Redesigning a minibinder against the pilin ComGF

The starting design is a helical minibinder of 94 residues. Its third, fourth and fifth helices lie against the largely hydrophobic N-terminal helix of its target, the competence type IV pilus minor pilin ComGF from Companilactobacillus sp. The fifth also reaches the target's following loop and helix.

Target sequence: MVSILTILMMQLCLQLISKSSQLNVRDNIRMHVVEARIQSILKDKTVYVDSDNQRLYYSAGNDSQGESDIKSFERTDQYLRQKDEHGGFEPVLNNVKRFNILKKSKSVQLTIVDSSNRVTEMFISDITFAEKKGDLVR

Starting binder: SLVDKWYEKAESMKDDEEAAKYVAEIISDLAKNDPPMYVAVLVKFVQSDDLRIKYLLVRAMIRVMKKEGLENTETYREALEIARLLKERIEAQQ

Predicted starting complex, target first:
């Protein structure tokens, strides 16, 4: 059984090491959580990357009327947002200066630059690419 | 002192996995059996200017928390990320 003192001292030491070594631990953990969420949403889906490599579209299933519910990940108003076709959106990340998508064989590399010019790369695997946005309806 | 001897032994071990295991055994035993010495060891390692010594301490903490079933805690996740970042910094110095 581990004591409260044991854990509190570990927490203090981790804080001291992080500060003295100038590590950005909380931001990196947050980015890993965001990457996992995007992976969970896109796993085994067909996606379309627009011609400017700025928007990633996917089918989120069907709406209440049985029509395809197409959503996207894109940068708007300094946010990375998950948007739908009817103007609704959910913020994913704040302080996003740039968002770029690089297509790979069965994956995408997402490049995110924040307002402090810190670059994060995310790798989303297990996807297939459509040639047109309209193909996602299928 | 005993703290200095443990520090020097860990520093001299070339294999990081073995060194981290050594430190984990020391701090696990001291946390249970001699809390003042546990604190003294942590302070010595944390204050080191050697990034590898800090890295070994963090890896040792990870081993202790894993053995105690604390893998689903924020502290454990922070330790994993700190270890990863320290390793990157150490490799960048080479």
């Amino acid at each position: 059984m581990v004591s409260i003192l044991t854990i509190l001292m570990m927490q203090l030491c981790l804080q001291l090491i992080s500060k003295s070594s100038q590590l950005n631990v909380r931001d990196n953990i947050r980015m890993h959580v965001v990457e996992a969420r995007i992976q969970s949403i896109l796993k085994d889906k067909t996606v379309y990357v627009d011609s400017d490599n700025q928007r990633l579209y996917y089918s989120a299933g069907n709406d209440s009327q049985g029509e395809s519910d197409i959503k996207s990940f894109e940068r708007t108003d300094q946010y990375l947002r998950q948007k739908d076709e009817h103007g609704g959106f959910e913020p994913v990340l704040n302080n996003v200066k740039r968002f770029n998508i690089l297509k790979k064989s069965k994956s995408v590399q997402l490049t995110i630059v924040d307002s402090s010019n810190r670059v994060t790369e995310m790798f989303i695997s297990d996807i297939t690419f459509a040639e047109k946005k309209g193909d996602l309806v299928r | 002192s005993l703290v200095d001897k443990w520090y020097e032994k860990a520093e001299s071990m070339k294999d990081d996995e073995e060194a981290a295991k050594y430190v984990a055994e020391i701090i696990s035993d001291l946390a249970k059996n001699d809390p003042p010495m546990y604190v003294a060891v942590l302070v010595k390692f944390v204050q080191s200017d050697d990034l590898r010594i800090k890295y070994l301490l963090v890896r040792a903490m990870i081993r202790v928390m894993k053995k105690e079933g604390l893998e689903n805690t924020e502290t454990y996740r922070e330790a994993l990320e700190i270890a990863r970042l320290l390793k990157e910094r150490i490799e960048a110095q080479q």

All structures and outcomes here are computed predictions that no experiment has verified. Each variant is built on the best design so far, the incumbent, and compared with it. Target residues are always marked as such, and all others belong to the binder.

1. Problem: Met65, in helix 4, rests on target Met10. What's the likely effect of Met65→Val? Solution: Likely a loss in binding, so Met65 stays. The variant has no reliable modelled placement, leaving no contacts to explain the result. Valine branches next to the backbone and may fit this helical site poorly.

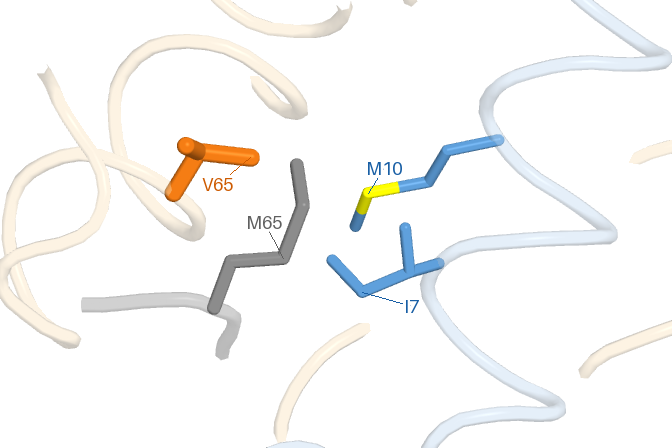
Met65→Val beside target Ile7 and Met10, with the old side chain gray, the new one orange and target residues blue. Dashes in these pictures mark polar contacts in a single prediction; the text follows the consensus of the predictions, so the two can differ.

2. Problem: In helix 5, Glu74 has no lasting contact, Arg77 grazes target Ile29, and Arg84 grazes target Asn28 and His32. Claim: a variant with Glu74→Tyr, Arg77→Trp and Arg84→Leu binds about as well as the incumbent. True or false? Solution: False; it is predicted to bind better and becomes the incumbent. Trp77 lies across target Val33, Ala36, Arg37 and Ser40, Leu84 meets target Ile29, and Tyr74 brushes target Arg37 and Glu90. Glu88 gains a salt bridge to target Arg26, while packing on target Val25 and Asn28 is lost. Covering the target's second helix with nonpolar groups probably helps, though this variant cannot separate the three mutations.

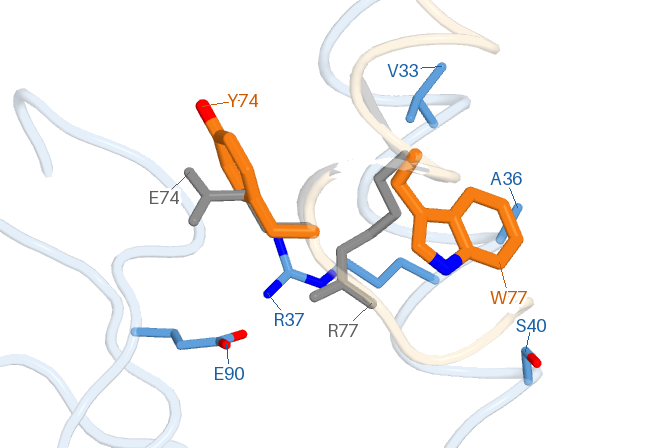
Arg77→Trp and Glu74→Tyr with target Val33, Ala36, Arg37, Ser40 and Glu90, the old binder overlaid on the new pose.

3. Problem: Tyr38, in helix 3, contacts target Thr6 and Met9 and hydrogen-bonds to the former's backbone. Does the Tyr38→Gln variant bind more tightly than the incumbent? Solution: No; predicted binding is far weaker, and Tyr38 stays. No dependable arrangement emerges. Glutamine can form hydrogen bonds, but probably cannot replace the ring's broad packing surface.

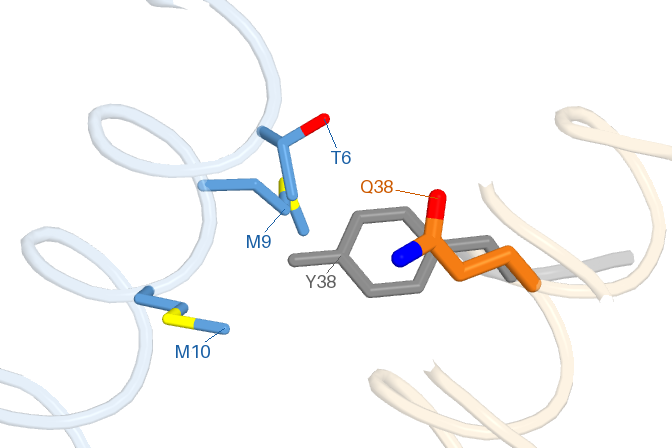
Tyr38→Gln with target Thr6, Met9 and Met10, the variant overlaid on the earlier pose.

4. Problem: Leu42, in helix 3, touches target Met9 and Cys13. Could Leu42→Ile cost the binder some grip? Solution: No, the modelled grip stays about as before, and the incumbent stands. Isoleucine keeps both contacts, and Leu57 now reaches target Cys13. The site apparently accepts either shape.

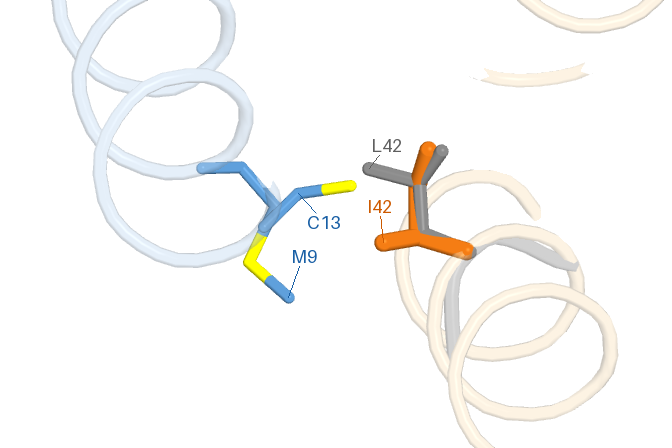
Leu42→Ile beside target Met9 and Cys13.

5. Problem: Tyr7, in helix 1, makes no consistent contact with the target. What's the likely effect of Tyr7→Leu? Solution: Likely a loss in binding, so Tyr7 stays. Leucine is also off the interface, yet Glu88 loses its salt bridge to target Arg26 while Glu81 picks up target Val25 and Asn28. The effect may be indirect, through the binder's own fold.

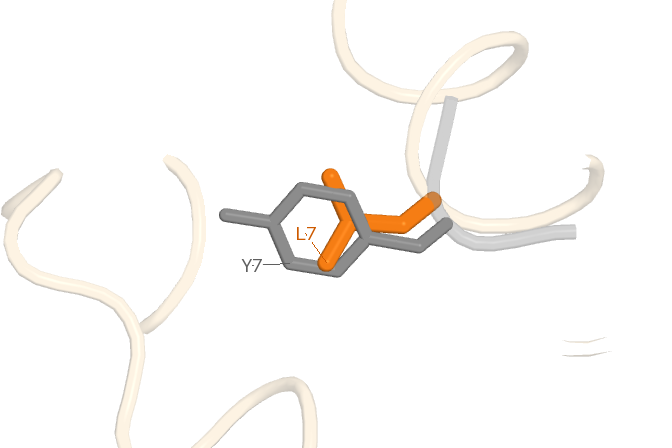
Tyr7→Leu, with no target residue near enough to draw.

6. Problem: Ala31, in helix 2, touches target Thr6. In helix 4, Leu51 skims target Ser21, while Lys54 leans on target Ile17 and hydrogen-bonds to target Ser20. Claim: Ala31→Ile, Leu51→Phe and Lys54→Arg together leave binding about equal. True or false? Solution: False; the variant is predicted to bind far worse and is dropped. Its position on the target is uncertain. All three side chains grow, so crowding is plausible, but none can be singled out.

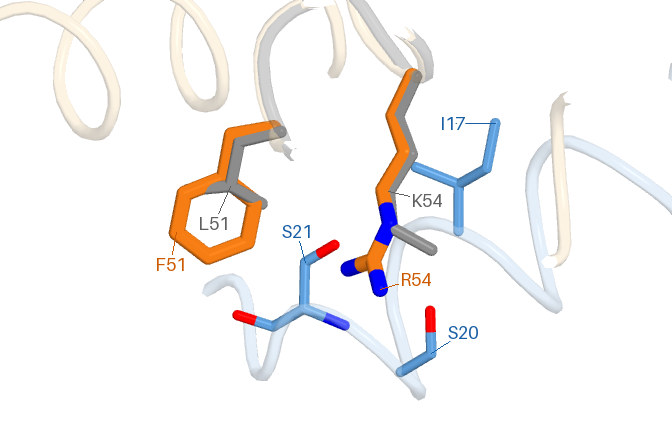
Lys54→Arg and Leu51→Phe with target Ile17, Ser20 and Ser21, the variant overlaid on the earlier pose.

7. Problem: Arg89, in helix 5, hydrogen-bonds to the backbone of target Ser21. Does the Arg89→Gln variant bind more tightly? Solution: Yes, it is predicted to, and it becomes the incumbent. Glutamine makes the same bond, so the contacts do not explain the gain. A shorter, neutral donor may cost less to hold in place.

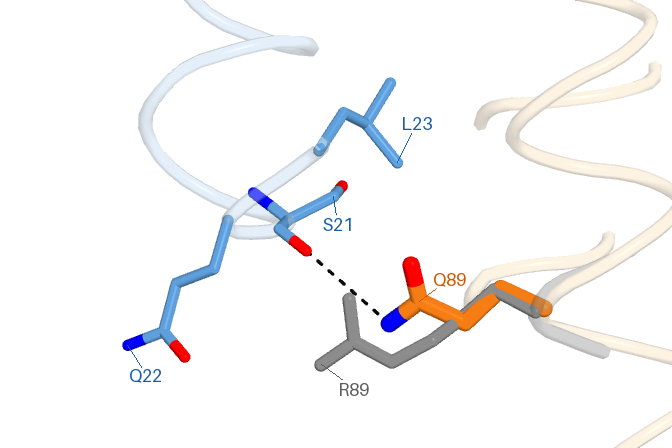
Arg89→Gln beside target Ser21, Gln22 and Leu23.

8. Problem: Val46, in helix 3, nestles among target Cys13, Leu16 and Ile17. Could Val46→Ala cost some grip? Solution: Yes, the predicted grip loosens greatly, and Val46 stays. Alanine falls short of target Leu16, Met61 leaves target Cys13, and Glu81 leaves target Val33. Removing two methyl groups probably underfills a hydrophobic patch.

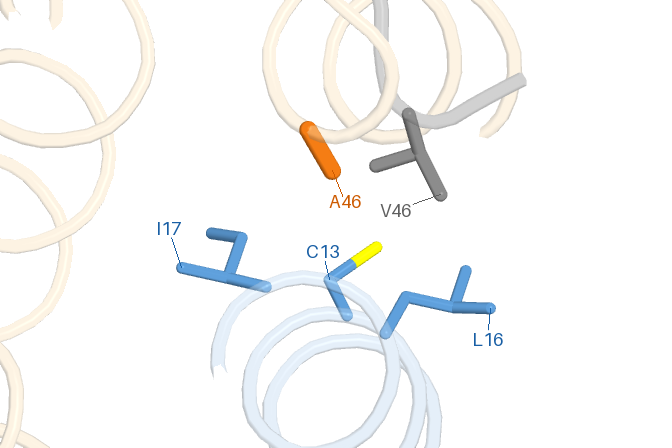
Val46→Ala beside target Cys13, Leu16 and Ile17.

9. Problem: Leu42 touches target Met9 and Cys13, and Leu70, in a loop, touches target Ile7. Thr75, in helix 5, contacts target Ile7 and hydrogen-bonds to target Gln11. What's the likely effect of Leu42→Glu, Leu70→Met and Thr75→Asn together? Solution: Likely no real change, so the incumbent stands. Glu42 and Met70 keep the old partners, probably through their nonpolar portions, while Asn75 makes only glancing contacts. Tyr38 loses its hydrogen bond, which suggests that bond is dispensable.

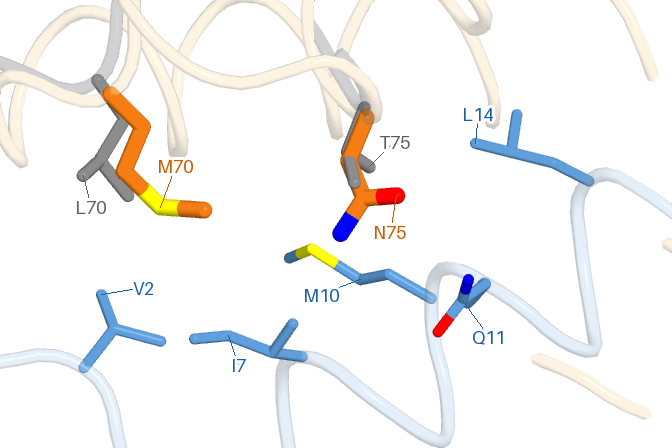
Thr75→Asn and Leu70→Met with target Val2, Ile7, Met10, Gln11 and Leu14.

10. Problem: Met65 now rests on target Ile7 and Met10. Claim: the Met65→Ala variant and the incumbent bind about equally. True or false? Solution: False; the variant is predicted to bind better and becomes the incumbent. Ala65 still touches target Met10. Glu68 gains a hydrogen bond to target Thr6 as Ala31 and Tyr38 leave that residue, and Tyr38 reaches target Leu5. Unlike valine, alanine is unbranched and favors helices, which may let this region settle more comfortably.

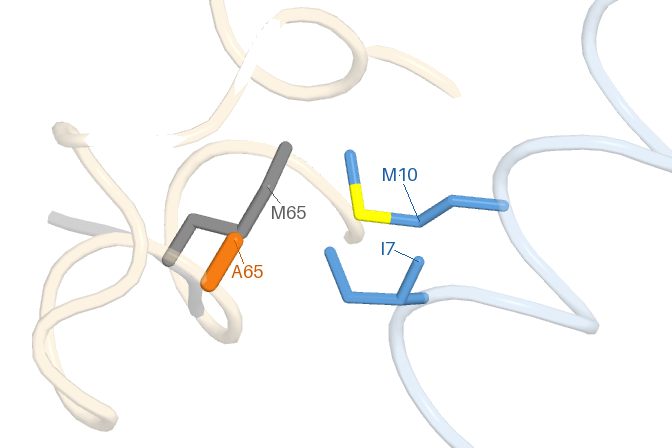
Met65→Ala beside target Ile7 and Met10.

11. Problem: In helix 4, Val64 grazes target Thr6 and Glu68 hydrogen-bonds to it. Leu84 covers target Ile29. Does a variant with Val64→Leu, Glu68→Asn and Leu84→Phe bind more tightly? Solution: No; predicted binding is far weaker, and the variant is dropped. It has no trustworthy pose. Added bulk or a shorter polar side chain could be responsible, but the cause is unresolved.

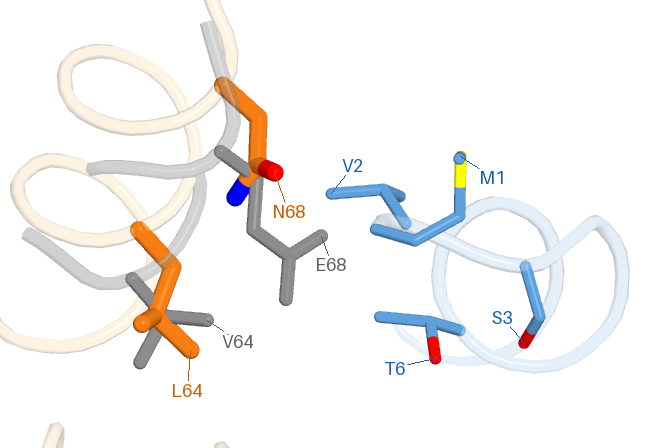
Glu68→Asn and Val64→Leu with target Met1, Val2, Ser3 and Thr6.

12. Problem: Glu78, in helix 5, lies against target Leu14. Could Glu78→Tyr cost some grip? Solution: Yes, the modelled grip loosens sharply, so Glu78 stays. Tyrosine touches target Leu14, Val25 and Ile29, but Trp77 loses target Ser40, and Glu81 loses a salt bridge to target Arg30. The ring may gain its contacts by levering helix 5 away from better ones.

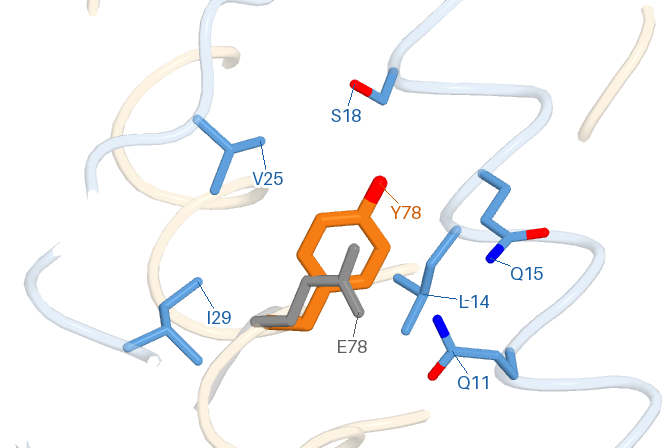
Glu78→Tyr with target residues including Leu14, Val25 and Ile29, the old binder overlaid on the new pose.

13. Problem: Thr75 now touches target Met10 and hydrogen-bonds to target Gln11. What's the likely effect of Thr75→Leu? Solution: Likely a loss in binding, and Thr75 stays. Leucine spreads over target Ile7, Met10, Gln11 and Leu14 without the bond, while Ala65 and Glu68 lose their target contacts. Since asparagine is tolerated in variant 9, nonpolar bulk may matter more than the missing bond.

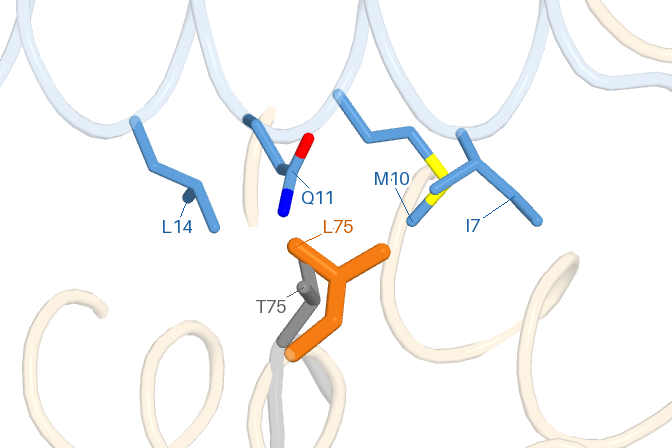
Thr75→Leu beside target Ile7, Met10, Gln11 and Leu14.

14. Problem: Tyr38 contacts target Leu5 and Met9, Glu68 bonds to target Thr6, and Leu85, in helix 5, sits among target Leu23, Arg26 and Ile29. Claim: Tyr38→Gln, Glu68→Leu and Leu85→Phe together leave binding about equal. True or false? Solution: False; computed binding is far worse, and the incumbent stands. The variant cannot be placed with confidence. Tyr38→Gln is damaging alone and may suffice, so the other mutations cannot be judged.

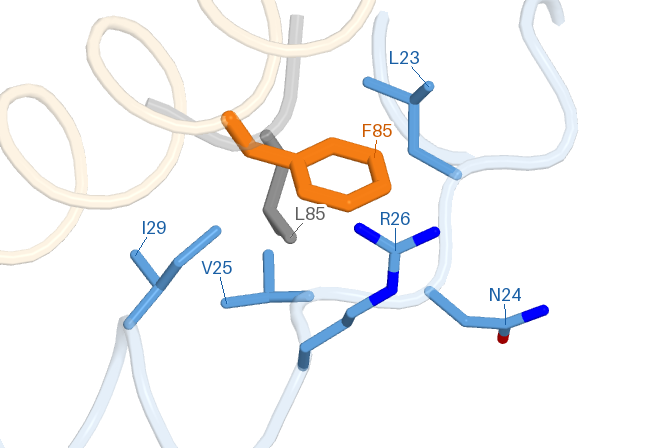
Leu85→Phe beside target Leu23, Asn24, Val25, Arg26 and Ile29.

15. Problem: Ala31 brushes target Leu5, Trp77 spans target Val33, Ala36, Arg37 and Ser40, and Glu78 touches target Leu14. Does a variant with Ala31→Gln, Trp77→Arg and Glu78→Gln bind more tightly? Solution: No; predicted binding is far weaker, and none is kept. Gln31 bonds to target Thr6, and Gln78 makes only faint contact. Arg77 pairs with target Glu35 and the backbone of target Glu121, while Glu81 loses its salt bridge. Helix 5 appears displaced, and the new polar contacts probably fail to repay the lost packing.

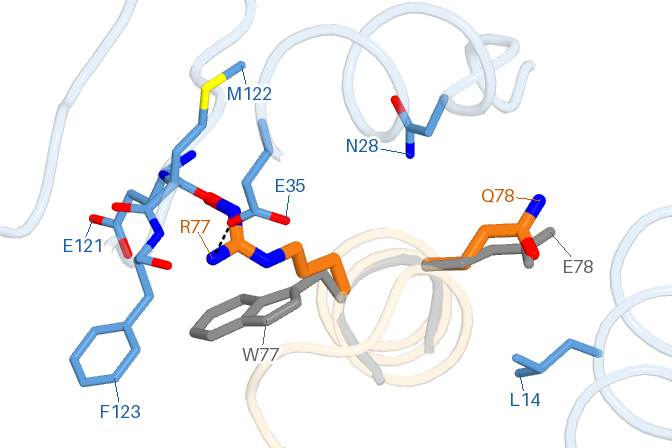
Trp77→Arg and Glu78→Gln with target residues including Leu14, Asn28, Glu35 and Glu121, the old binder overlaid on the new pose.

16. Problem: Trp77 lies along the target's second helix. Could Trp77→Ile alone cost some grip? Solution: Yes, the predicted grip loosens greatly, so Trp77 stays. Isoleucine reaches only target Val33, and Leu84 and Leu85 both lose target Ile29. Hydrophobicity seems insufficient here without the breadth of the indole ring.

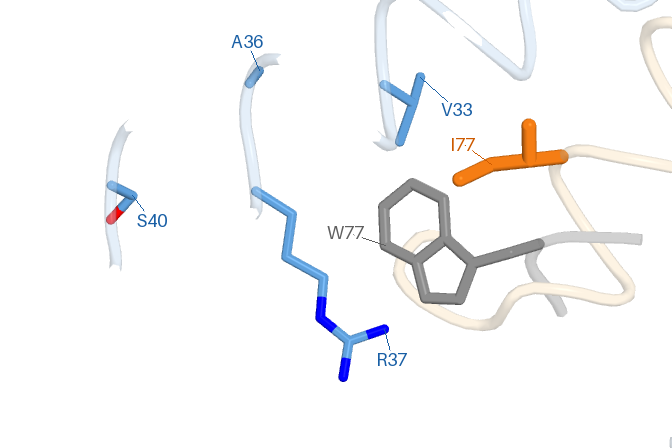
Trp77→Ile beside target Val33, Ala36, Arg37 and Ser40.

17. Problem: Glu68 touches and hydrogen-bonds to target Thr6. What's the likely effect of Glu68→Arg? Solution: Likely no real change, and the incumbent stands. Arginine only skims target Val2, Ser3 and Thr6, suggesting that neither the bond nor the charge matters much at this edge.

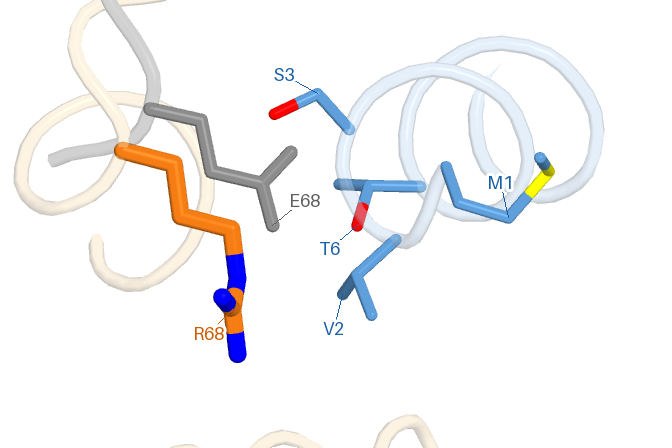
Glu68→Arg beside target Met1, Val2, Ser3 and Thr6.

The best design is variant 10, which carries Met65→Ala, Glu74→Tyr, Arg77→Trp, Arg84→Leu and Arg89→Gln. It is predicted to bind far better than the start, with a confidently modelled interface.

Final binder: SLVDKWYEKAESMKDDEEAAKYVAEIISDLAKNDPPMYVAVLVKFVQSDDLRIKYLLVRAMIRVAKKEGLENTYTYWEALEIALLLKEQIEAQQ

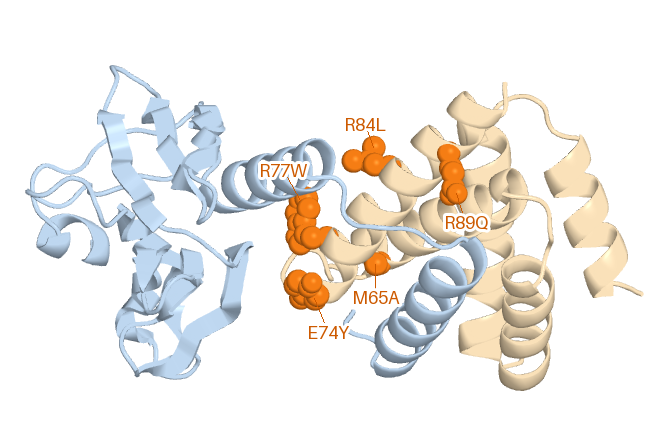
The whole final complex, with the target pale blue, the binder pale orange and side chains changed from the start as orange spheres.

Along the target's first helix, the predictions favor an aromatic ring at binder position 38 and enough nonpolar bulk at 46 to reach target Leu16. Val58, Met61, Ile82 and Leu86 complete this modelled surface, though they are untested. Position 65 does best with small, unbranched alanine, and 75 with a compact polar residue, while 42 and 68 look more forgiving.

Against the target's loop and second helix, the predictions favor broad tryptophan at 77 and neutral glutamine at 89. These accompany leucines at 84 and 85, and salt bridges from Glu81 and Glu88 to target Arg30 and Arg26. They disfavor shrinking 38, 46 or 77, placing valine at 65, adding bulk at 75 or 78 even when it brings new contacts, and assuming that a residue away from the interface, such as Tyr7, is free to change.